# A nanobody interface on carbon monoxide dehydrogenase from Sulfolobaceae

A helical cysteine, with glutamate one turn before it and leucine one turn after, marks the site examined here on carbon monoxide dehydrogenase from Sulfolobaceae. The binder is a 115-residue nanobody. All complex structures are predicted, and every effect on binding is computed from them rather than measured.

Target sequence: MNEISGKEEIRDKEVAIKILGNKDNLLKCTPNVTKVEGNKFTAEMKMGPLQIELEGEIRDFQVLNNEVKNVIEVSGPGIIITINTNVKVEDKYVEWHASYDVRGPLSNAIRKTIDSKAKEVTKEIIACTLSLINVSNNS

Starting nanobody: EVQLVESGGGLVQAGESLRLSCAASGSTSSHGFGGWYRQPPGKQREGVAAIFSAEFIAYAESVKGRFAISKANAKNTVYLQMNSLRPEDTAVYYCKVFVRGDDYWGQGTQVTVSS

Predicted structure:
């Protein structure tokens, strides 16, 4: 089961919703992105001596009341990675939940490596976005 | 496993400058990002600046143009240059770094700005 979650304090609910609701911030917080065209992007992943090019897309981006949801789908040679993220914004904190799924004809060892990388990237995107929220203000 | 030490705080007069340093020890990776937070007396902790990459830096509006965040990856150190300091900048300043999936906080360094 590939799920992670957390809770983080914030100062301003309105600022948090604004930052989270902007797809550009999601892309800026995504590591190793080399090209962006709308909701689509190209990224690179290093696996030992190999540099692998991945193509990604932000799908199902929704901002509804105090909730922001999105799906990121990333495709590479023989793999598809899907990351689902949900952030609930309260007055003084956010609660976030993410799940990630790796599909493809992969050996167990390669699957473990990609699963670990997907987890790290997911955590980095969330931590970057939360840091941006906590630095930003309305005044 | 990762420990952060802030330094460079102290007592200064309004208009003067300070440079805060946040050195990471025990870390083998510099592929994270860092930031500075502060807690003014009797107030909630607030974000001051964050550096995600050389091209992606954010500042609180109250410090824009006066503070500059930077990092030296070879030293695993994040800096905060604080210029044109004001009494309202008085706070305990904390660095926070995100490294390999986890957040780490420093112990805090006091900055006091007198009029």
């Amino acid at each position: 089961m590939n799920e992670i979650s957390g809770k983080e304090e914030i100062r301003d609910k309105e600022v948090a919703i604004k930052i989270l609701g902007n797809k550009d911030n999601l892309l800026k917080c995504t590591p190793n992105v080399t090209k962006v065209e709308g909701n689509k992007f190209t990224a690179e992943m290093k696996m030992g001596p190999l540099q692998i090019e991945l193509e990604g897309e932000i799908r199902d981006f929704q901002v509804l009341n105090n909730e922001v949801k999105n799906v990121i789908e990333v495709s590479g040679p023989g793999i598809i990675i899907t990351i689902n993220t949900n952030v609930k914004v309260e007055d003084k904190y956010v609660e976030w939940h993410a799940s990630y799924d790796v599909r493809g004809p992969l050996s167990n060892a390669i699957r473990k490596t990609i699963d670990s990388k997907a987890k790290e990237v997911t955590k980095e995107i969330i931590a970057c976005t939360l840091s941006l929220i906590n630095v930003s203000n309305n005044s | 496993e990762v420990q952060l030490v802030e330094s460079g705080g102290g007592l200064v007069q309004a208009g003067e400058s300070l440079r805060l340093s946040c050195a990471a020890s025990g870390s083998t990776s510099s592929h994270g990002f860092g930031g500075w937070y502060r807690q003014p007396p009797g107030k909630q902790r607030e974000g001051v600046a964050a550096i995600f990459s050389a091209e992606f830096i954010a500042y609180a509006e109250s410090v824009k143009g006066r503070f500059a965040i930077s990092k030296a990856n070879a030293k695993n150190t994040v800096y905060l240059q604080m210029n044109s300091l004001r009494p309202e900048d008085t706070a305990v300043y904390y660095c926070k770094v995100f490294v390999r999936g986890d957040d780490y906080w420093g112990q805090g360094t006091q900055v006091t700005v007198s009029s």

Numbering is sequential along each chain and follows no antibody scheme. In the starting model, that cysteine, target C128, contacts binder F33 of CDR1 and F52 of CDR2. Binder F56 lies against target K28, C29 and L132, and binder F98 of CDR3 against target K123, E124 and A127. Each mutant is made from the working design, the best nanobody so far, and compared with it. All substitutions are in the binder.

## CDR1 and CDR2 along the target helix

The mutant H31S/F52Q/F56W/A58Q has a strongly unfavorable predicted effect on binding. Beforehand, F52 rests on target C128, S131 and L132, and F56 shares L132, while H31 and A58 only graze the target. The mutant cannot be placed reliably, so its contacts are unknown. Exchanging the ring at 52 for a polar amide plausibly weakens nonpolar packing, although no substitution is isolated.

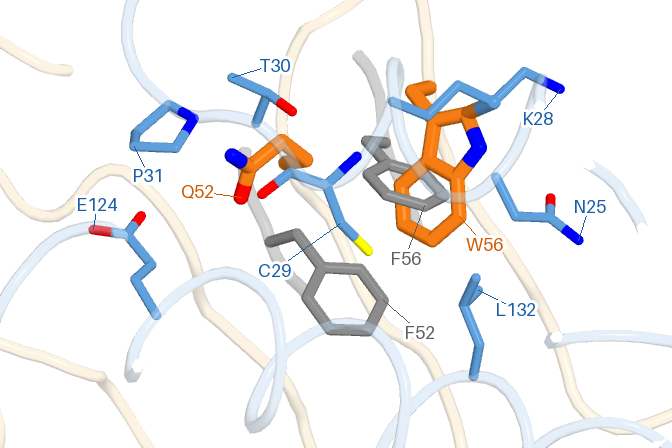
F52Q and F56W near target K28, C29, E124 and L132, with old side chains in gray, new ones in orange and target residues in blue. Each close-up shows one of several predicted models, with close polar atoms joined by dashes; some don't hold up in repeat predictions, and the text doesn't count them.

For F33L/A50T/R100K, the bottom line is poorer predicted binding. F33 spans target E124, A127 and C128, whereas the smaller leucine keeps only A127. T50 gains contact with target S131, and K100 brushes target E120. The reduced coverage at 33 may outweigh these additions. The starting nanobody remains the working design.

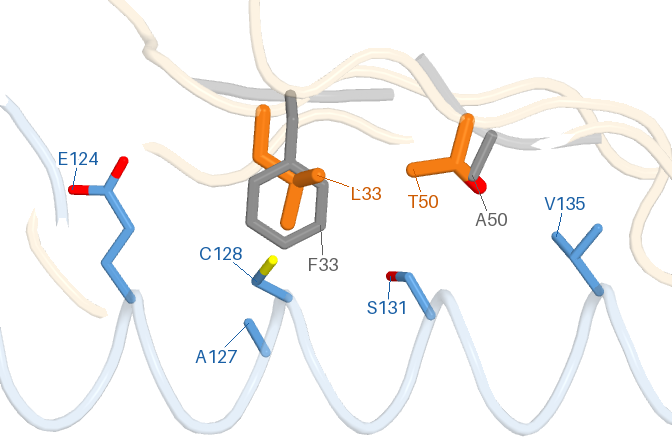
F33L and A50T with target E124, A127, C128, S131 and V135.

Relative to the working design, G32R/E55T/F56W/A58V makes the modelled interaction stronger. Where glycine has no lasting contact, R32 lies against target E124 and forms a salt bridge with it. The larger ring of W56 retains target K28, C29 and L132 and also reaches C128. V58 turns alanine's marginal contact with target L132 and V135 into nonpolar packing, while position 55 stays unengaged. Charge pairing and fuller packing probably contribute, in unknown shares. All four substitutions are carried forward.

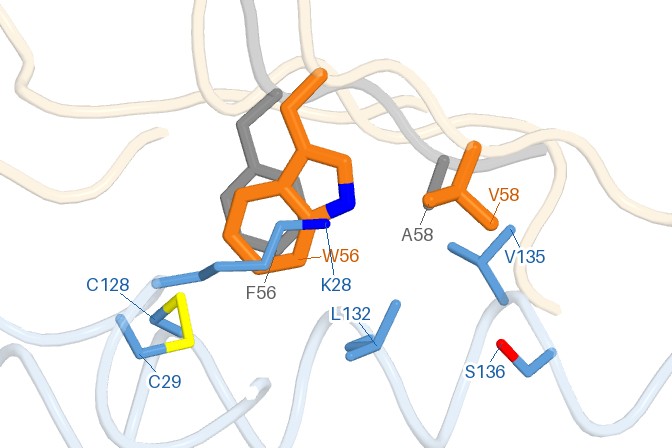
F56W and A58V with target K28, C29, C128, L132 and V135.

The computed effect of F33M/A50W/V58D is strongly unfavorable. In the working design, F33 contacts target A127 and C128, A50 skims target V135, and V58 meets target L132 and V135. No dependable complex emerges for the mutant. Aspartate is a poor partner for those aliphatic side chains, tryptophan may crowd position 50, and methionine lacks the flat ring at 33. Any of these could contribute.

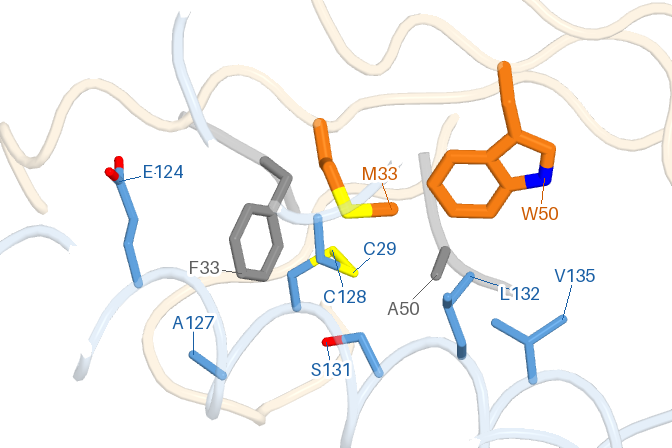
F33M and A50W with target A127, C128, S131, L132 and V135.

W56D/V58P/R100N comes out with much poorer predicted binding. The substitutions remove the tryptophan and valine that share target L132, along with an arginine only loosely associated with target E120. The new binding geometry is uncertain. A carboxylate at 56 is unlikely to replace a broad aromatic surface, and proline may distort the backbone at 58.

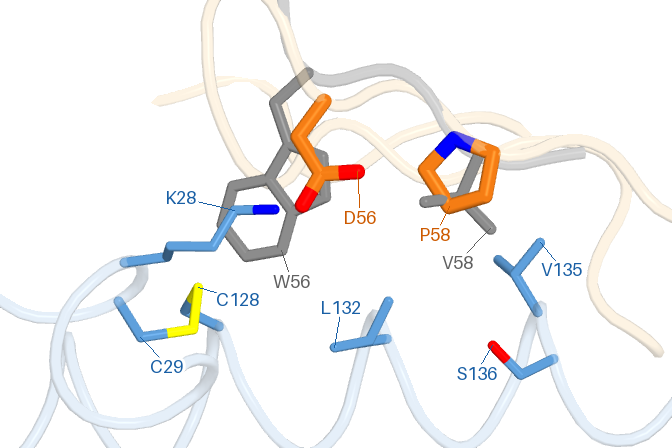
W56D and V58P, laid onto the working design's pose, with target K28, C29, C128, L132 and V135.

## The surface around target E124 and C128

Compared with the working design, R32Y/F52V makes the predicted interaction far weaker. Y32 loses the salt bridge to target E124 and finds no stable partner. V52 still meets target C128, S131 and L132, but binder W56 loses target C29 and C128, and the backbone of binder G47 loses a hydrogen bond to target N138. A smaller side chain can thus keep its partners while the surrounding interface loosens.

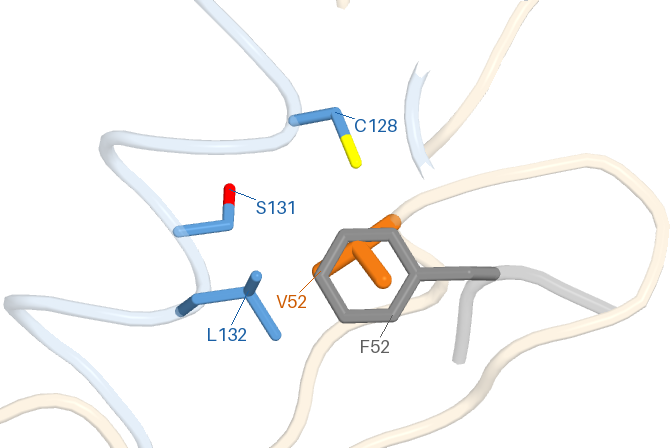
F52V with target C128, S131 and L132.

F52W/Y59F/R100S is computed to be highly unfavorable for binding. Of the original residues, F52 is well seated on the helix, whereas Y59 and R100 merely brush target V135 and E120, respectively. The mutant's placement is unresolved. Tryptophan may be too bulky at 52, which would mean that aromatic character alone is insufficient there.

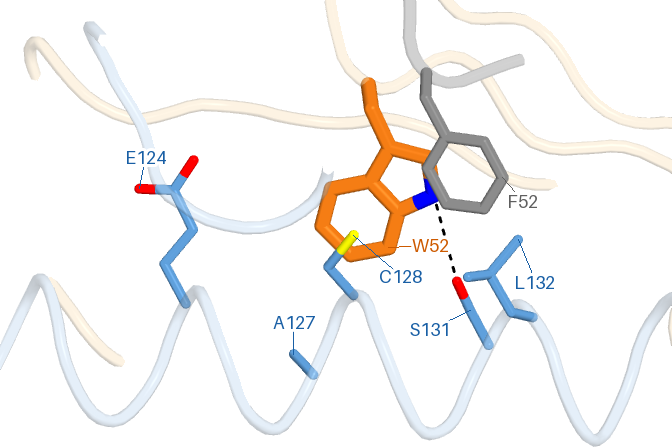
F52W with target E124, A127, C128, S131 and L132.

The net result of R32Q/R100K/G101D is much poorer modelled binding. Neutral Q32 only grazes target E120 and E124, without the salt bridge, and K100 has no persistent contact. D101 lies more firmly against target K123 than glycine does, but the nanobody shifts and the salt bridge between binder E46 and target R11 breaks. The local gain apparently cannot offset the lost charge pairs.

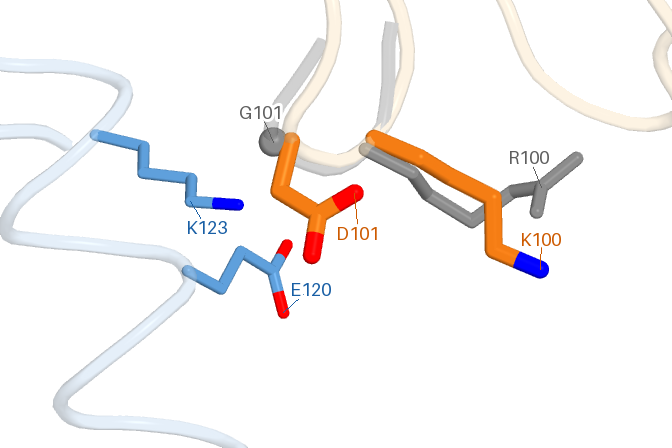
G101D and R100K with target E120 and K123.

Against the working design, R32Y/F52K/Y59G makes the computed interaction weaker. Y32 again gives up target E124, but K52 now forms a salt bridge with it and a hydrogen bond to the backbone of target C29, in place of phenylalanine's packing. Position 59 remains marginal at target V135. Binder W56 loses target C29, and binder G47 and A60 lose target N138. The new polar contacts seem to compensate only in part.

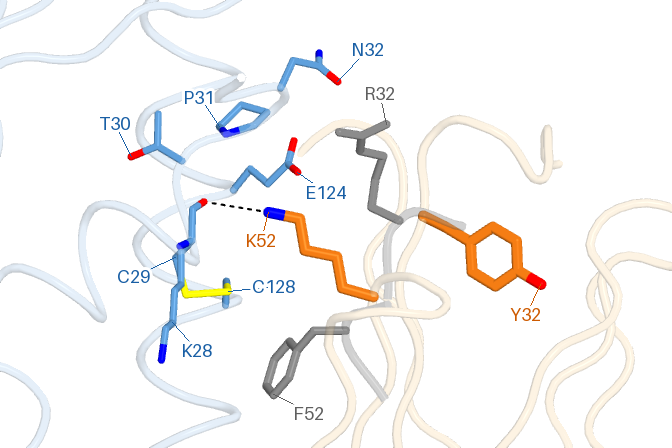
F52K and R32Y with target C29, P31, N32, E124 and C128.

The predicted effect of R32L/F33K/F52I/F98M is strongly unfavorable. The replaced residues together cover the target helix from K123 to L132, and the mutant has no trustworthy bound arrangement. Likely causes include the loss of aromatic surface, the missing partner for target E124, and a new charge where F33 meets target A127 and C128.

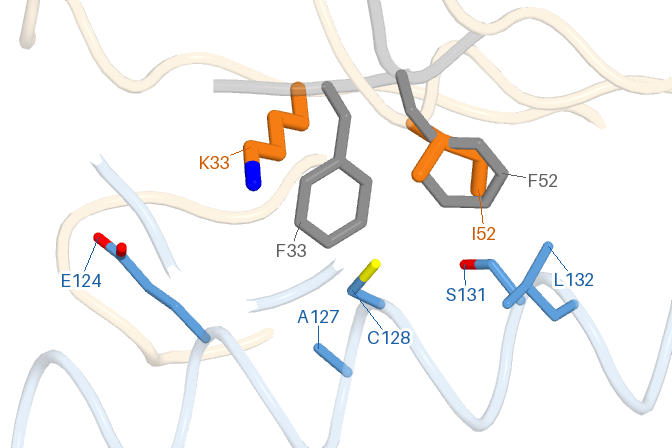
F52I and F33K with target E124, A127, C128, S131 and L132.

For F33L/K96R/R100N/G101R, the outcome is much poorer predicted binding. Beforehand, F33 sits on target A127 and C128, K96 lightly touches target S131, and R100 and G101 skirt target E120. The new contacts cannot be assigned. F33L appears in a second weaker mutant, consistent with a need for the ring, though arginine at 101 could also be repelled by nearby target K123.

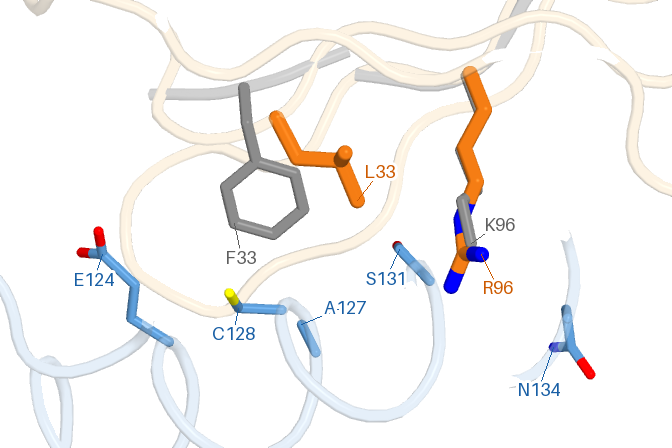
F33L and K96R, superimposed on the working design's pose, with target A127, C128, S131 and N134.

Relative to the working design, R32N/F52V/V58M/F98Y makes the expected interaction far weaker. The model leaves the mutant's position in doubt. Asparagine cannot reproduce the salt bridge to target E124, and valine offers target C128 and L132 less surface than phenylalanine. This resembles R32Y/F52V, so the result says little about methionine at 58 or tyrosine at 98.

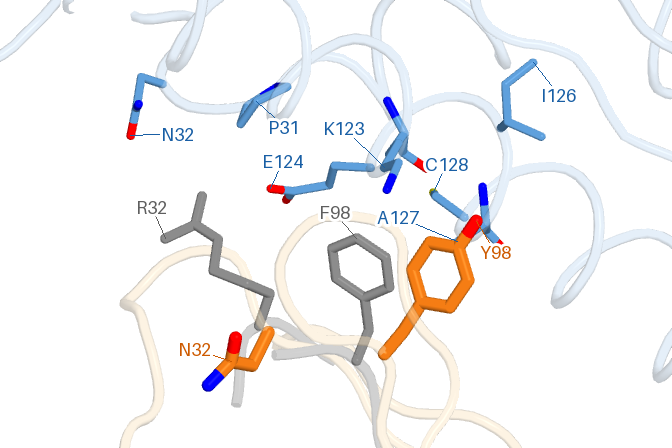
F98Y and R32N, laid onto the working design's pose, with target K123, E124, A127 and C128.

## The loop edges and the helix face

S29E/H31I/A54E has a favorable predicted effect on binding. None of these positions holds a steady contact with the target before or after, and binder A60 loses its contact with target N138. The contacts do not explain the gain. All three substitutions enter the working design.

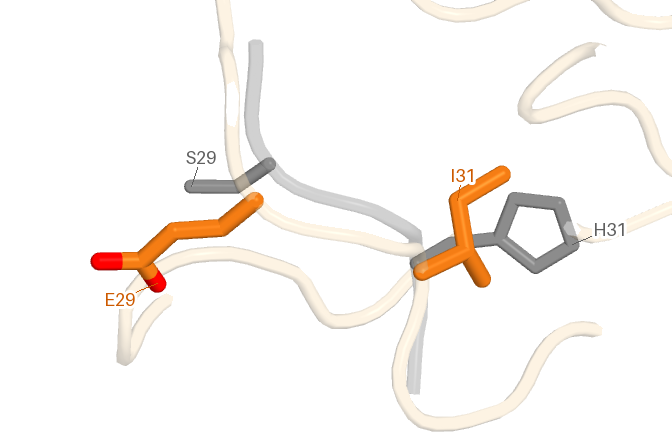
S29E and H31I, with no target residue close enough to be drawn.

The bottom line on R100A/D103T is improved predicted binding. A100 gives up arginine's faint contact with target E120, and T103 grazes target A127 just as aspartate does. These contacts offer little explanation. D103 lies near target E8 in the starting model, so relief of charge repulsion is possible, but the substitutions are not tested separately. Both are retained.

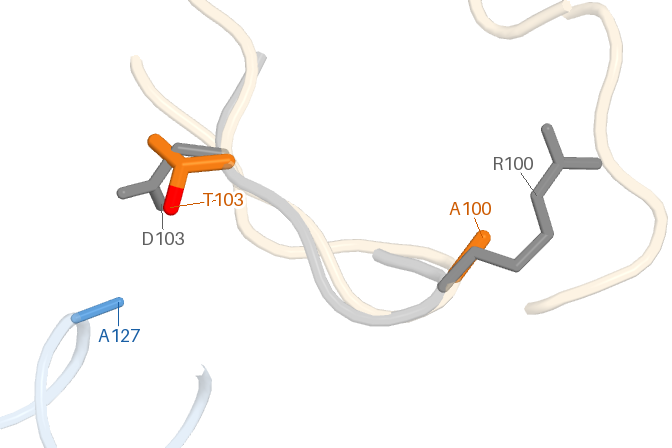
D103T and R100A with target A127.

Compared with the working design, F52Y/Y59I/F98T makes the modelled interaction far weaker. Y52 preserves the ring's contacts and adds hydrogen bonds to target S131 and the backbone of L132. The backbone of binder G101 also gains one to target E124, while position 59 stays marginal. T98, however, only skims target E124 and A127, where phenylalanine covers both and K123 as well. Lost packing at 98 plausibly outweighs the new hydrogen bonds, which must compete with bonds to water.

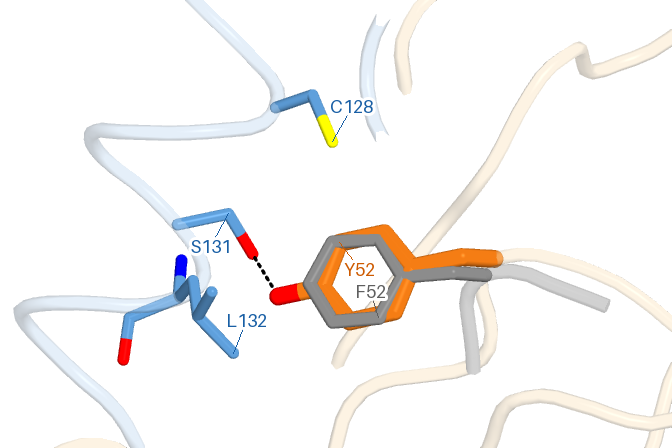
F52Y with target C128, S131 and L132.

## The assembled interface

The best design overall carries S29E, H31I, G32R, A54E, E55T, F56W, A58V, R100A and D103T, and is predicted to bind far better than the starting nanobody.

Final nanobody: EVQLVESGGGLVQAGESLRLSCAASGSTESIRFGGWYRQPPGKQREGVAAIFSETWIVYAESVKGRFAISKANAKNTVYLQMNSLRPEDTAVYYCKVFVAGDTYWGQGTQVTVSS

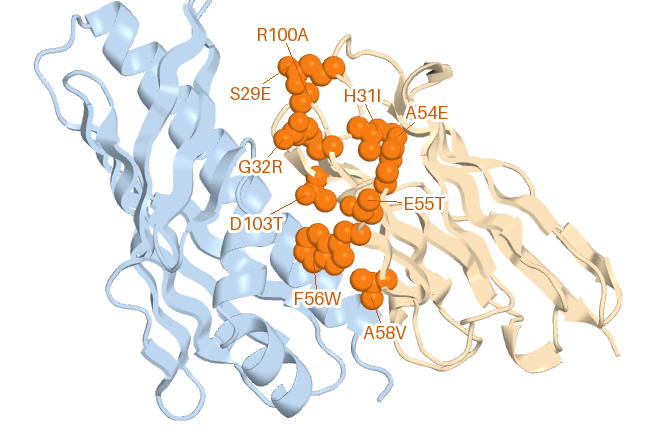
The whole final complex, with the target in pale blue, the binder in pale orange and side chains that differ from the start as orange spheres.

The predictions favor broad nonpolar coverage of the target helix. Binder F33, F52 and F98 span target K123 to L132, binder W56 links that helix to target K28 and C29, and binder V58 supplies a compact aliphatic partner for target L132 and V135. Around this core they favor complementary charges, pairing binder R32, E46, K96 and D102 with target E124, R11, E8 and K123, respectively. The framework also contributes, with binder Y37 and G47 meeting target N134 and binder Q44 hydrogen bonding to the backbone of target I10.

Because every mutant combines substitutions, preferences at single positions remain inferences. The predictions argue against removing arginine at 32, giving up the rings at 33, 52 or 98, enlarging 52 to tryptophan, or placing aspartate at 56 or 58. They favor keeping this core intact and varying peripheral loop positions, since added polar contacts do not rescue the mutants that sacrifice core packing.